# Design review: an antibody Fv against a TumE family protein

The target is a toxin-antitoxin system TumE family protein from Pseudomonadota.

Target sequence: MSNATKIFQRRIEFPEGCVLEGIVWLLPTQPVFGSQHLYKYRLYYGCEGRRDIGYDNERGKGDHRHYGERQEPYTFVTPEQLLEDFFTDVTALRTGGKS

Starting Fv, numbered sequentially along each chain: VH: QVQLVQSGAEVKKPGASVKVSCKASGYTFTDRNANWMRQAPGQGLEWMGWIDPDDGSTTYADKFQGRVTFTLDTSISTAYMELSRLRSDDTAVYYCARAYKTSRKKRGYLGIWGQGTLVTVSS VL: DVVMTQSPLSLPVTLGQPASISCRSSQSLTTLFFISDLHWYLQKPGQSPQLLIYLALFRYSGVPDRFSGSGSGTDFTLKISRVEAEDVGVYYCMQTAELPYTFGQGTKLEIK

The two are predicted to dock like this:
Amino acid sequence: MSNATKIFQRRIEFPEGCVLEGIVWLLPTQPVFGSQHLYKYRLYYGCEGRRDIGYDNERGKGDHRHYGERQEPYTFVTPEQLLEDFFTDVTALRTGGKS
Amino acid sequence: QVQLVQSGAEVKKPGASVKVSCKASGYTFTDRNANWMRQAPGQGLEWMGWIDPDDGSTTYADKFQGRVTFTLDTSISTAYMELSRLRSDDTAVYYCARAYKTSRKKRGYLGIWGQGTLVTVSS
Amino acid sequence: DVVMTQSPLSLPVTLGQPASISCRSSQSLTTLFFISDLHWYLQKPGQSPQLLIYLALFRYSGVPDRFSGSGSGTDFTLKISRVEAEDVGVYYCMQTAELPYTFGQGTKLEIK
């Protein structure tokens, strides 16, 4: 069976004990259950074990994102848009978010 | 507070070697690589390379390959840089710094710097 | 090697006025999806460099909010909204996108 291809993988350490981790795979033939596309992803930003921002589709709930304890559906378009949306959220949180 | 304390200033003759130490105190959540930089008097900064304390692997900038050796003593949280076959243009302040990783490949930005060690090479 | 070019190299500023420093790289530092491996340092007189801004955008711990970073690709800017006496020193940009890491030439900020 063909293996998934990693198209993005990054881990960034921040001074305040925060970490950004992200992986995006391109699947060979079948979508993850609940998604209508061939990408699998898990994007995480959090501090000291607490998740502040998350984007994932790995757990059978379809495309969704997390803001702290709250989660909501996410409309996937492309992996580029996914990563832009995630990094925009992280940047907003880290630069004060109020703007 | 994490601090990096470097060994004191040194005066050397051309052809000699110098070994600079960099001792970490306190804790950091992120820094695994010890990076070394230098700054000649009145000049800018130059990256020399790093050592990874996890596996002891080193990366040297090409300019210093063959003349510089990085080592660690993890029991006392100390990194060392040894530069051999010194020339007068090796006169500089040498800095250690600890990196915050930005990739799985050990790259990162330099968050905490030592106070610097002046090495003067003169005949 | 990636060449980092700063402008201006000398920056006299009146206290309380804004300041802006440009850094240009010989190749893109925005390697994956909006993350730029570009960092800003201040070296105050007689001191070691200290981190101000990392990944083009983020202030390091304890850095005042009058400092901000922006840019992507090959063009980056450090801004100081209101210069204070303690801001005197030499500012360096540094890239970590490629080995060897390289620094700009430095911008000396001084109060006129």

All structures and outcomes here are computed predictions of the binding interface, not measurements.

## 1. Light Thr31

Changing light threonine 31 to aspartate, in CDR-L1, leaves predicted binding about the same. Thr31 only grazes target Arg10, whereas aspartate forms a salt bridge with it. Light Phe33 meanwhile loses contact with target Glu80, which may offset the gain. The starting design remains the parent.

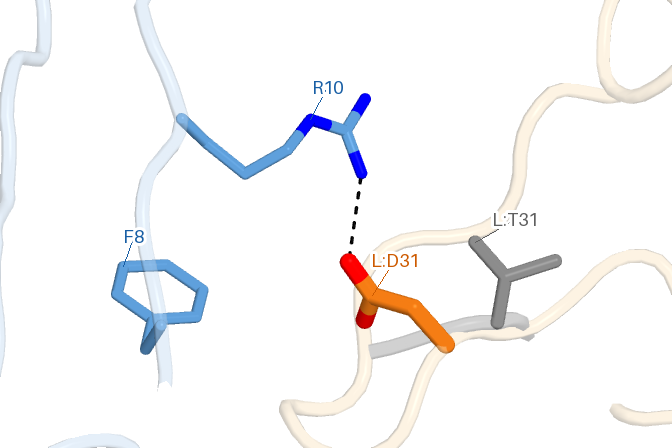
Light threonine 31 (gray) to aspartate (orange), with target Phe8 and Arg10 (blue). In every panel, a dashed line is a polar contact in that particular model; the description keeps to bonds found in a majority of the models.

## 2. Heavy Arg104 and light Phe33

Heavy arginine 104 to tyrosine, together with light phenylalanine 33 to methionine, is predicted to boost binding. In CDR-H3, arginine meets only target Gln9, while tyrosine also lies against Arg10 and Arg11, where a neutral ring plausibly fits better than another positive charge. In CDR-L1, methionine keeps target Leu83 but gives up Phe8 and Glu80. Neither edit can be credited alone, and both carry forward.

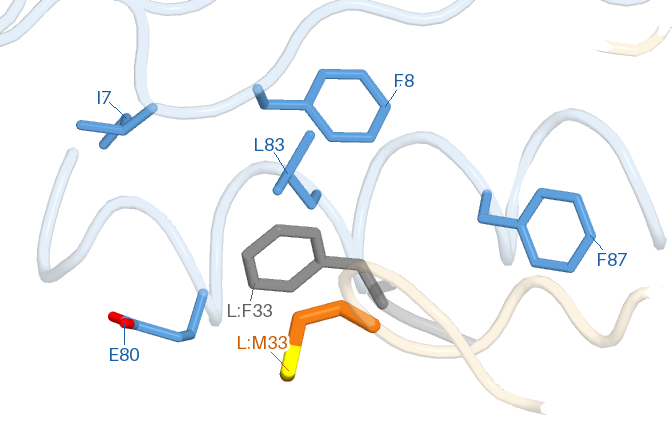
Light phenylalanine 33 to methionine, with target Phe8, Glu80, Leu83 and Phe87.

## 3. Light Thr31

On the new parent, light threonine 31 to aspartate is computed to be favorable. A hydrogen bond to target Arg10 becomes a salt bridge, and the aspartate also rests against target Phe8. The same edit is neutral in the first mutant, so its value appears to depend on its surroundings. Light Asp31 is kept.

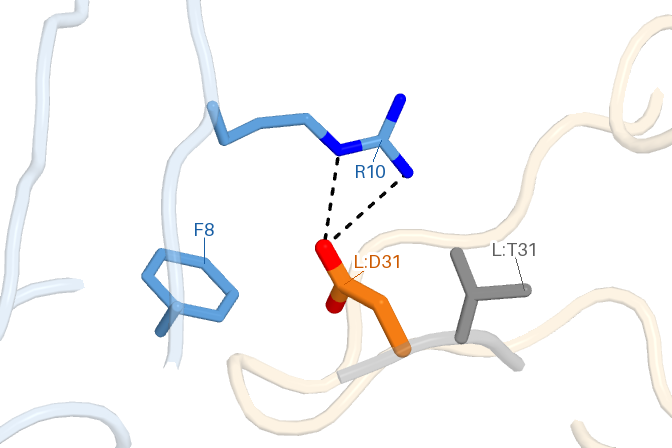
Light threonine 31 to aspartate, beside target Phe8 and Arg10.

## 4. Heavy Ser103

With heavy serine 103 changed to glutamate, the mutant ranks level with the parent. Both residues make the same backbone-to-backbone hydrogen bond from CDR-H3 to target Arg11, which probably explains why the side chain matters little. Serine stays.

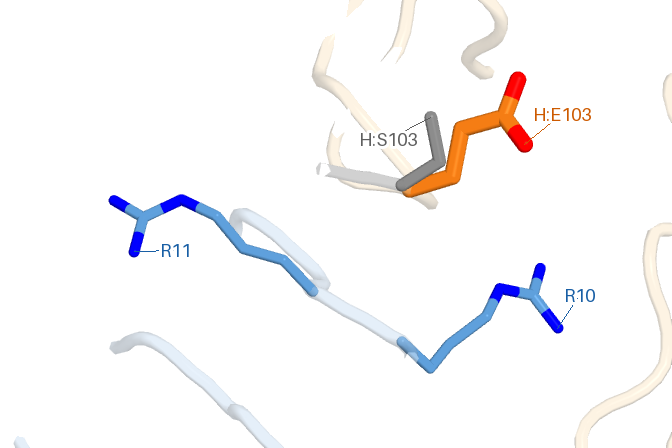
Heavy serine 103 to glutamate, with target Arg10 and Arg11.

## 5. Heavy Tyr100 and light Leu55

Pairing heavy tyrosine 100 to lysine with light leucine 55 to isoleucine makes the modelled interaction weaker. The CDR-H3 tyrosine sits against target Glu13 and Pro15, and the CDR-L2 leucine against target Ile12, but their replacements only skim these partners. A hydrogen bond from the heavy Lys101 backbone to Glu13 also disappears. Looser packing at either site could be responsible, and both edits are dropped.

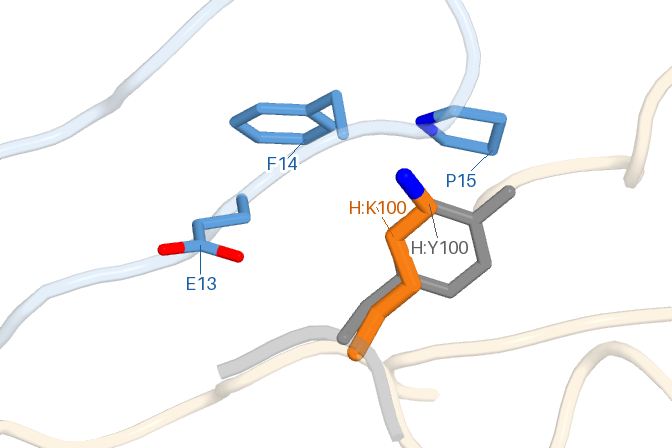
Heavy tyrosine 100 to lysine, with target Glu13, Phe14 and Pro15.

## 6. Heavy Tyr100

Heavy tyrosine 100 to asparagine is predicted to diminish binding. The small amide has no lasting contact where the ring covers target Glu13 and Pro15. Heavy Lys101 and Tyr109 lose hydrogen bonds to Glu13, although heavy Tyr104 gains one to target Glu21. The ring seems to help seat the loop along the target strand, and the parent keeps it.

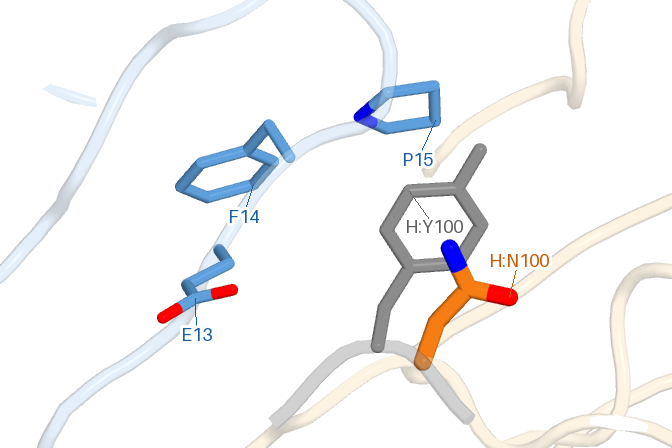
Heavy tyrosine 100 to asparagine, with target Glu13, Phe14 and Pro15.

## 7. Heavy Arg32

Changing heavy arginine 32 to histidine, in CDR-H1, is computed to be neutral. The salt bridge to target Glu13 fades to a glancing contact, while heavy Tyr100 picks up target Phe14. Either the bridge contributes little or the new packing compensates. The parent is unchanged.

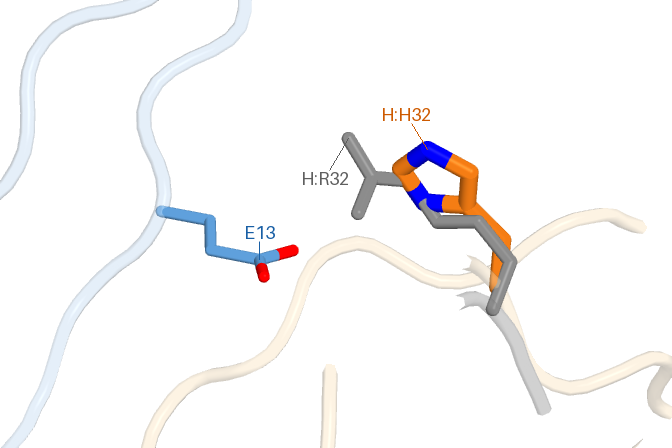
Heavy arginine 32 to histidine, beside target Glu13.

## 8. Light Ile35

The mutant taking light isoleucine 35 to glutamate is predicted to bind far more weakly. This CDR-L1 isoleucine nestles among target Arg10, Ile12 and Phe87. Glutamate still meets Ile12 and Phe87 and forms a salt bridge with Arg10, while heavy Lys101 gains one with target Glu13 and light Asp31 leaves target Phe8. Burying a charge among hydrophobic groups likely costs more than the bridges return. The edit is discarded.

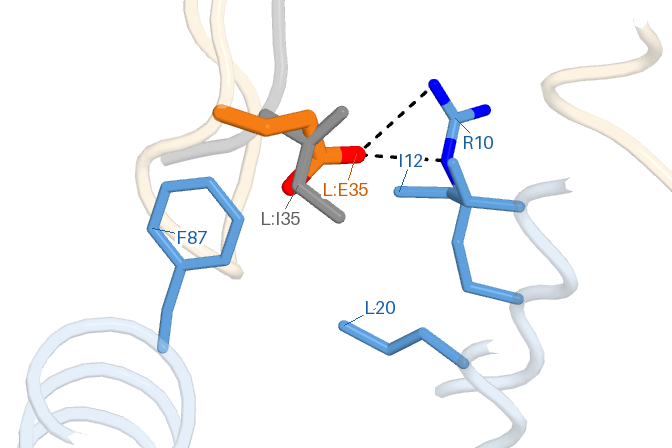
Light isoleucine 35 to glutamate, among target Arg10, Ile12, Leu20 and Phe87.

## 9. Light Leu32 and Met33

Light leucine 32 to asparagine plus light methionine 33 to valine ranks far lower. In the current parent, Leu32 leans on target Phe8, and Met33 now reaches a hydrophobic cluster of target Phe8, Leu20, Leu83, Phe86 and Phe87. Asparagine merely brushes target Ile7 and Phe8, and the short valine holds no stable contact. Light Asp31 and Phe58 also lose Phe8 and Phe87, respectively. Lost hydrophobic burial is the likely cause, though the edits cannot be separated. Neither is kept.

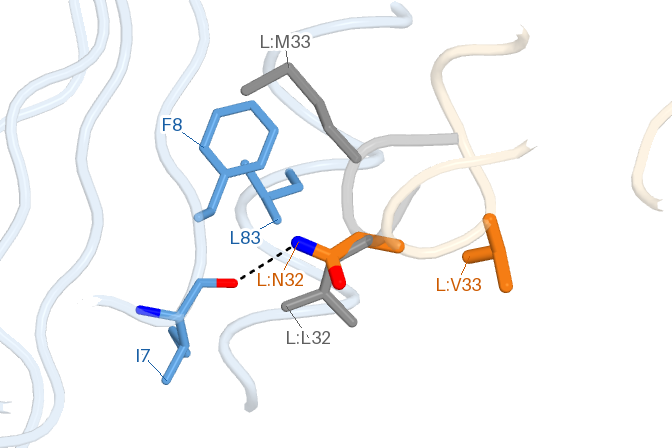
Light leucine 32 to asparagine and methionine 33 to valine, with the old binder overlaid on the new pose near target Ile7, Phe8 and Leu83.

## 10. Light Phe34 and Ile35

With light phenylalanine 34 to glycine and light isoleucine 35 to valine, the modelled interaction gets stronger. Position 34 hardly reaches target Phe87 before or after, and valine retains isoleucine's contacts with target Arg10, Ile12 and Phe87. The contacts do not explain the gain, although smaller residues might let CDR-L1 settle more easily. This mutant becomes the parent.

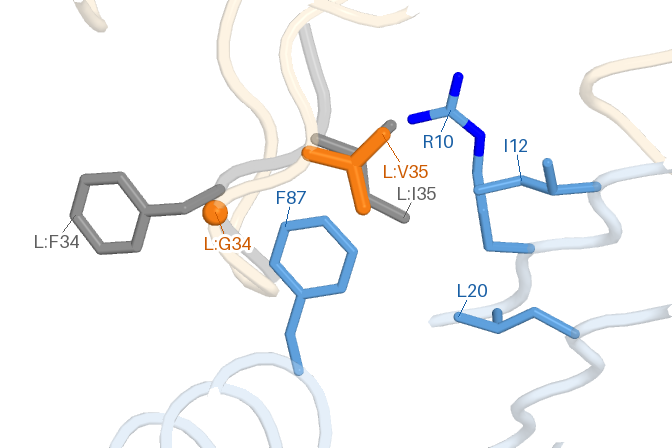
Light phenylalanine 34 to glycine and isoleucine 35 to valine, with target Arg10, Ile12, Leu20 and Phe87.

## 11. Light Asp37 and Tyr60

Combining light aspartate 37 to alanine with light tyrosine 60 to methionine is computed to be unfavorable. Alanine removes a CDR-L1 salt bridge to target Arg10, whereas methionine preserves the CDR-L2 contact with target Pro15. Light Asp31 and Leu32 also slip off target Phe8, among other shifts. The missing bridge is the likelier cause, but no mutant isolates it. The parent stands.

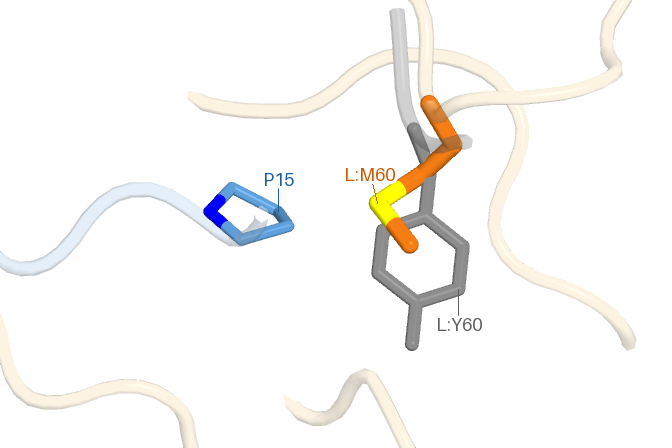
Light tyrosine 60 to methionine, beside target Pro15.

## 12. Heavy Tyr104 and light Met33

Heavy tyrosine 104 to threonine, alongside light methionine 33 to serine, is predicted to diminish binding. Tyrosine spans target Gln9, Arg10, Arg11 and Ile23, but threonine reaches only Gln9. Serine retains target Phe8 and Leu83 while losing Leu20, Phe86 and Phe87, and neighboring CDR-L1 contacts loosen too. Both replacements cover less surface, so either could account for the decline. Neither carries forward.

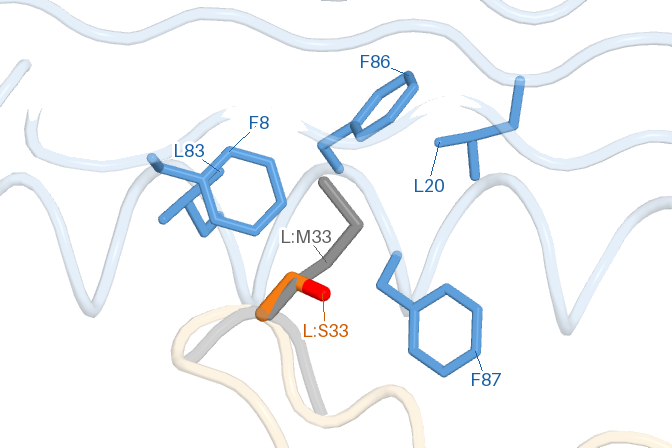
Light methionine 33 to serine, with target Phe8, Leu20, Leu83, Phe86 and Phe87.

## 13. Heavy Tyr100 and Thr102

Heavy tyrosine 100 to phenylalanine with heavy threonine 102 to serine leaves the modelled interaction much as it is. Phenylalanine keeps target Pro15 but not Glu13. Serine preserves the hydrogen bond to target Arg10, as expected for a bond made by the binder's backbone. The parent is retained.

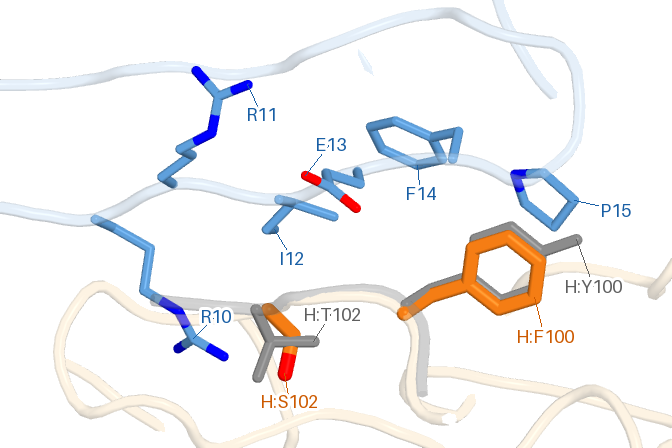
Heavy tyrosine 100 to phenylalanine and threonine 102 to serine, along target Arg10 through Pro15.

## 14. Heavy Tyr100

Alone, heavy tyrosine 100 to phenylalanine ranks about the same as the parent. As in the paired mutant, the ring holds target Pro15 and releases Glu13, heavy Tyr109 gains Pro15, and heavy Tyr104 loses target Ile23. Set beside asparagine and lysine, this suggests that the ring matters more than its hydroxyl. Tyrosine stays.

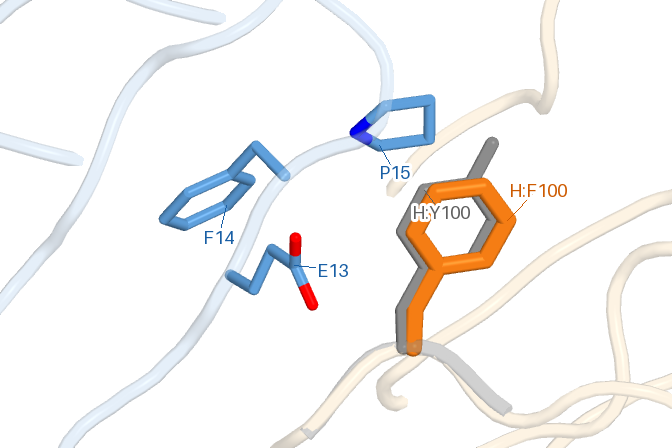
Heavy tyrosine 100 to phenylalanine, with target Glu13, Phe14 and Pro15.

## 15. Light Phe58

Changing light phenylalanine 58 to aspartate weakens the modelled interaction. The CDR-L2 ring links target Phe14 with the helical residues Phe87, Thr91, Arg94 and Thr95. Aspartate only skirts Phe14 and Arg94, forming no salt bridge, and heavy Arg32 loses its bridge to target Glu13. This patch appears to prefer a broad nonpolar surface, and the edit is dropped.

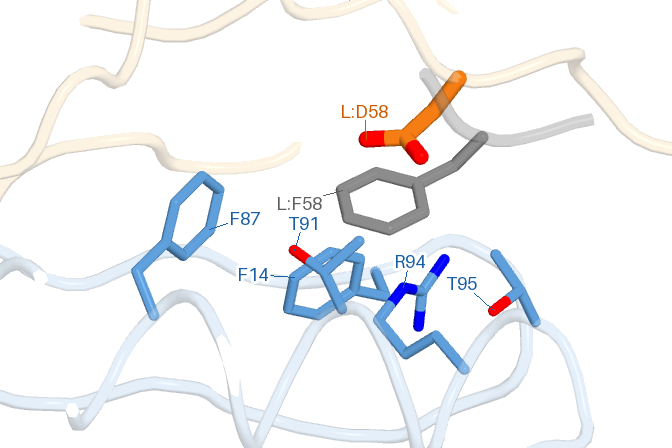
Light phenylalanine 58 to aspartate, with target Phe14, Phe87, Thr91, Arg94 and Thr95.

## 16. Heavy Arg32

Heavy arginine 32 to serine makes no clear difference to predicted binding. The salt bridge to target Glu13 vanishes, as does a hydrogen bond from the heavy Lys101 backbone to that residue. Together with the histidine mutant, this suggests the bridge is dispensable. The parent keeps arginine.

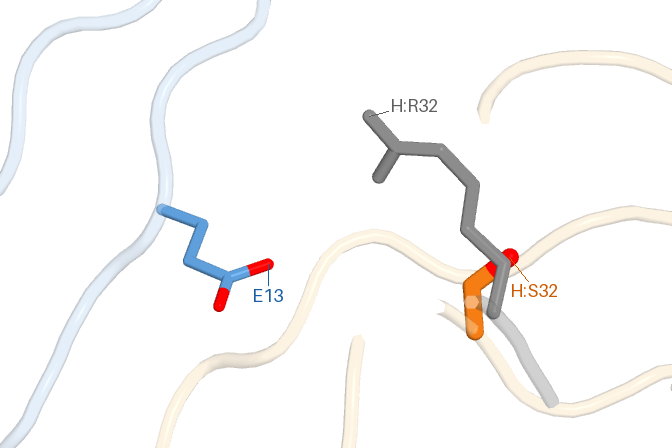
Heavy arginine 32 to serine, beside target Glu13.

## 17. Light Val35

Light valine 35 to lysine is computed to be strongly unfavorable. Like valine, lysine contacts target Ile12 and Phe87, but it brings a positive charge close to target Arg10. Heavy Thr102 loses its hydrogen bond to that arginine, and contacts with target Phe8 and Ile23 thin out. Since glutamate also ranks far lower here, charge burial is probably the shared problem, with repulsion an added cost for lysine. Valine stays.

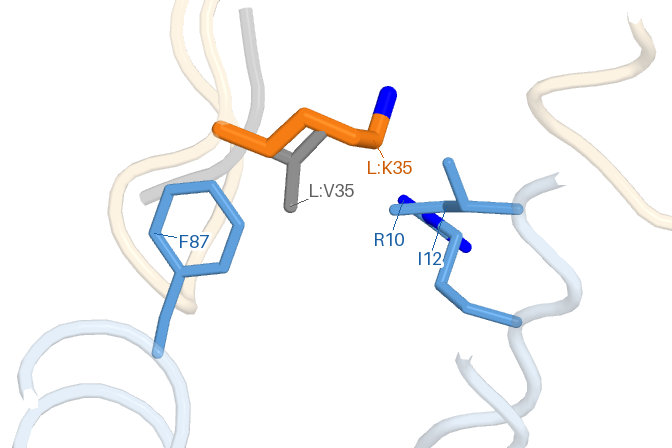
Light valine 35 to lysine, among target Arg10, Ile12 and Phe87.

## 18. Light Leu55 and Phe58

The mutant combining light leucine 55 to tyrosine and light phenylalanine 58 to tyrosine is predicted to bind more weakly. Tyr55 keeps target Ile12, and Tyr58 retains most of phenylalanine's partners, losing target Thr95 but hydrogen bonding to Thr91. Elsewhere, heavy Lys101 loses its hold on target Glu13, including the backbone pairing. The added bulk may displace CDR-H3, though neither edit is tested alone. Both are set aside.

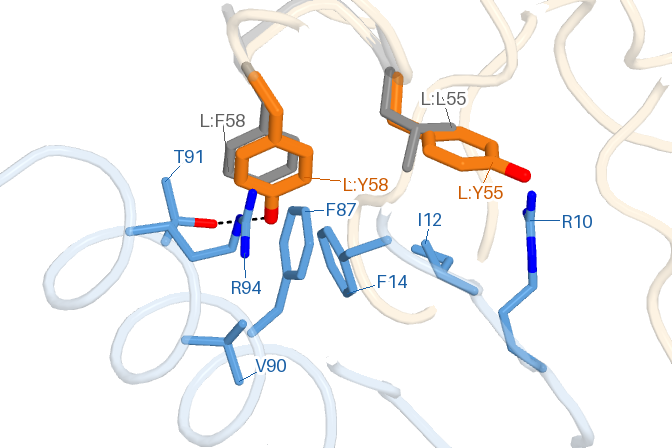
Light leucine 55 and phenylalanine 58 to tyrosine, with target Ile12, Phe14, Phe87, Thr91 and Arg94.

## The design and what the target asks of it

The best design is mutant 10, which ranks far higher than the start. It carries heavy Tyr104 and light Asp31, Met33, Gly34 and Val35.

Final sequence: VH: QVQLVQSGAEVKKPGASVKVSCKASGYTFTDRNANWMRQAPGQGLEWMGWIDPDDGSTTYADKFQGRVTFTLDTSISTAYMELSRLRSDDTAVYYCARAYKTSYKKRGYLGIWGQGTLVTVSS VL: DVVMTQSPLSLPVTLGQPASISCRSSQSLTDLMGVSDLHWYLQKPGQSPQLLIYLALFRYSGVPDRFSGSGSGTDFTLKISRVEAEDVGVYYCMQTAELPYTFGQGTKLEIK

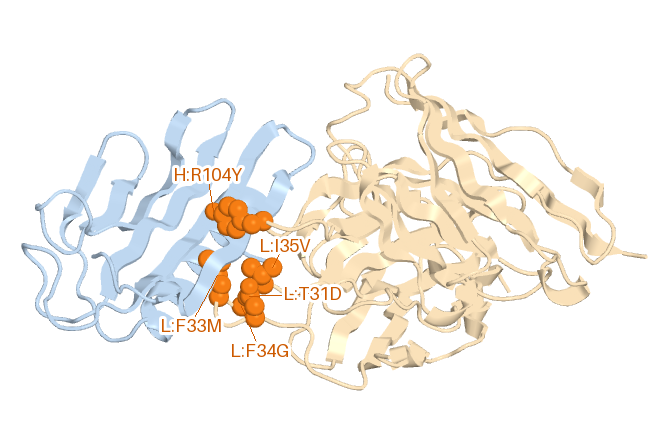
The final complex, with the target pale blue, the binder pale orange and side chains that differ from the start as orange spheres.

The predictions favor a light chain that covers the target's hydrophobic surface between strands and helix. That means a long nonpolar side chain at light 33 with leucine beside it at 32, a compact aliphatic residue at 35, and phenylalanine at 58. Aspartates at light 31 and 37 complement target Arg10. The evidence for light 32, 33 and 37 comes only from paired edits.

On the heavy chain, they favor CDR-H3 backbone hydrogen bonds from positions 101 to 103 to target Arg10, Arg11 and Glu13, flanked by an aromatic ring at 100 and, judging from paired edits, tyrosine at 104. Heavy 32, 102 and 103 tolerate the replacements tried.

The predictions argue against either charge at light 35, aspartate at light 58, a small polar residue at heavy 100, and shortening the side chain at light 33. Enlarging light 55 and 58 together is also disfavored. A new salt bridge or hydrogen bond is not expected to help when it comes with a buried charge or a loss of backbone pairing.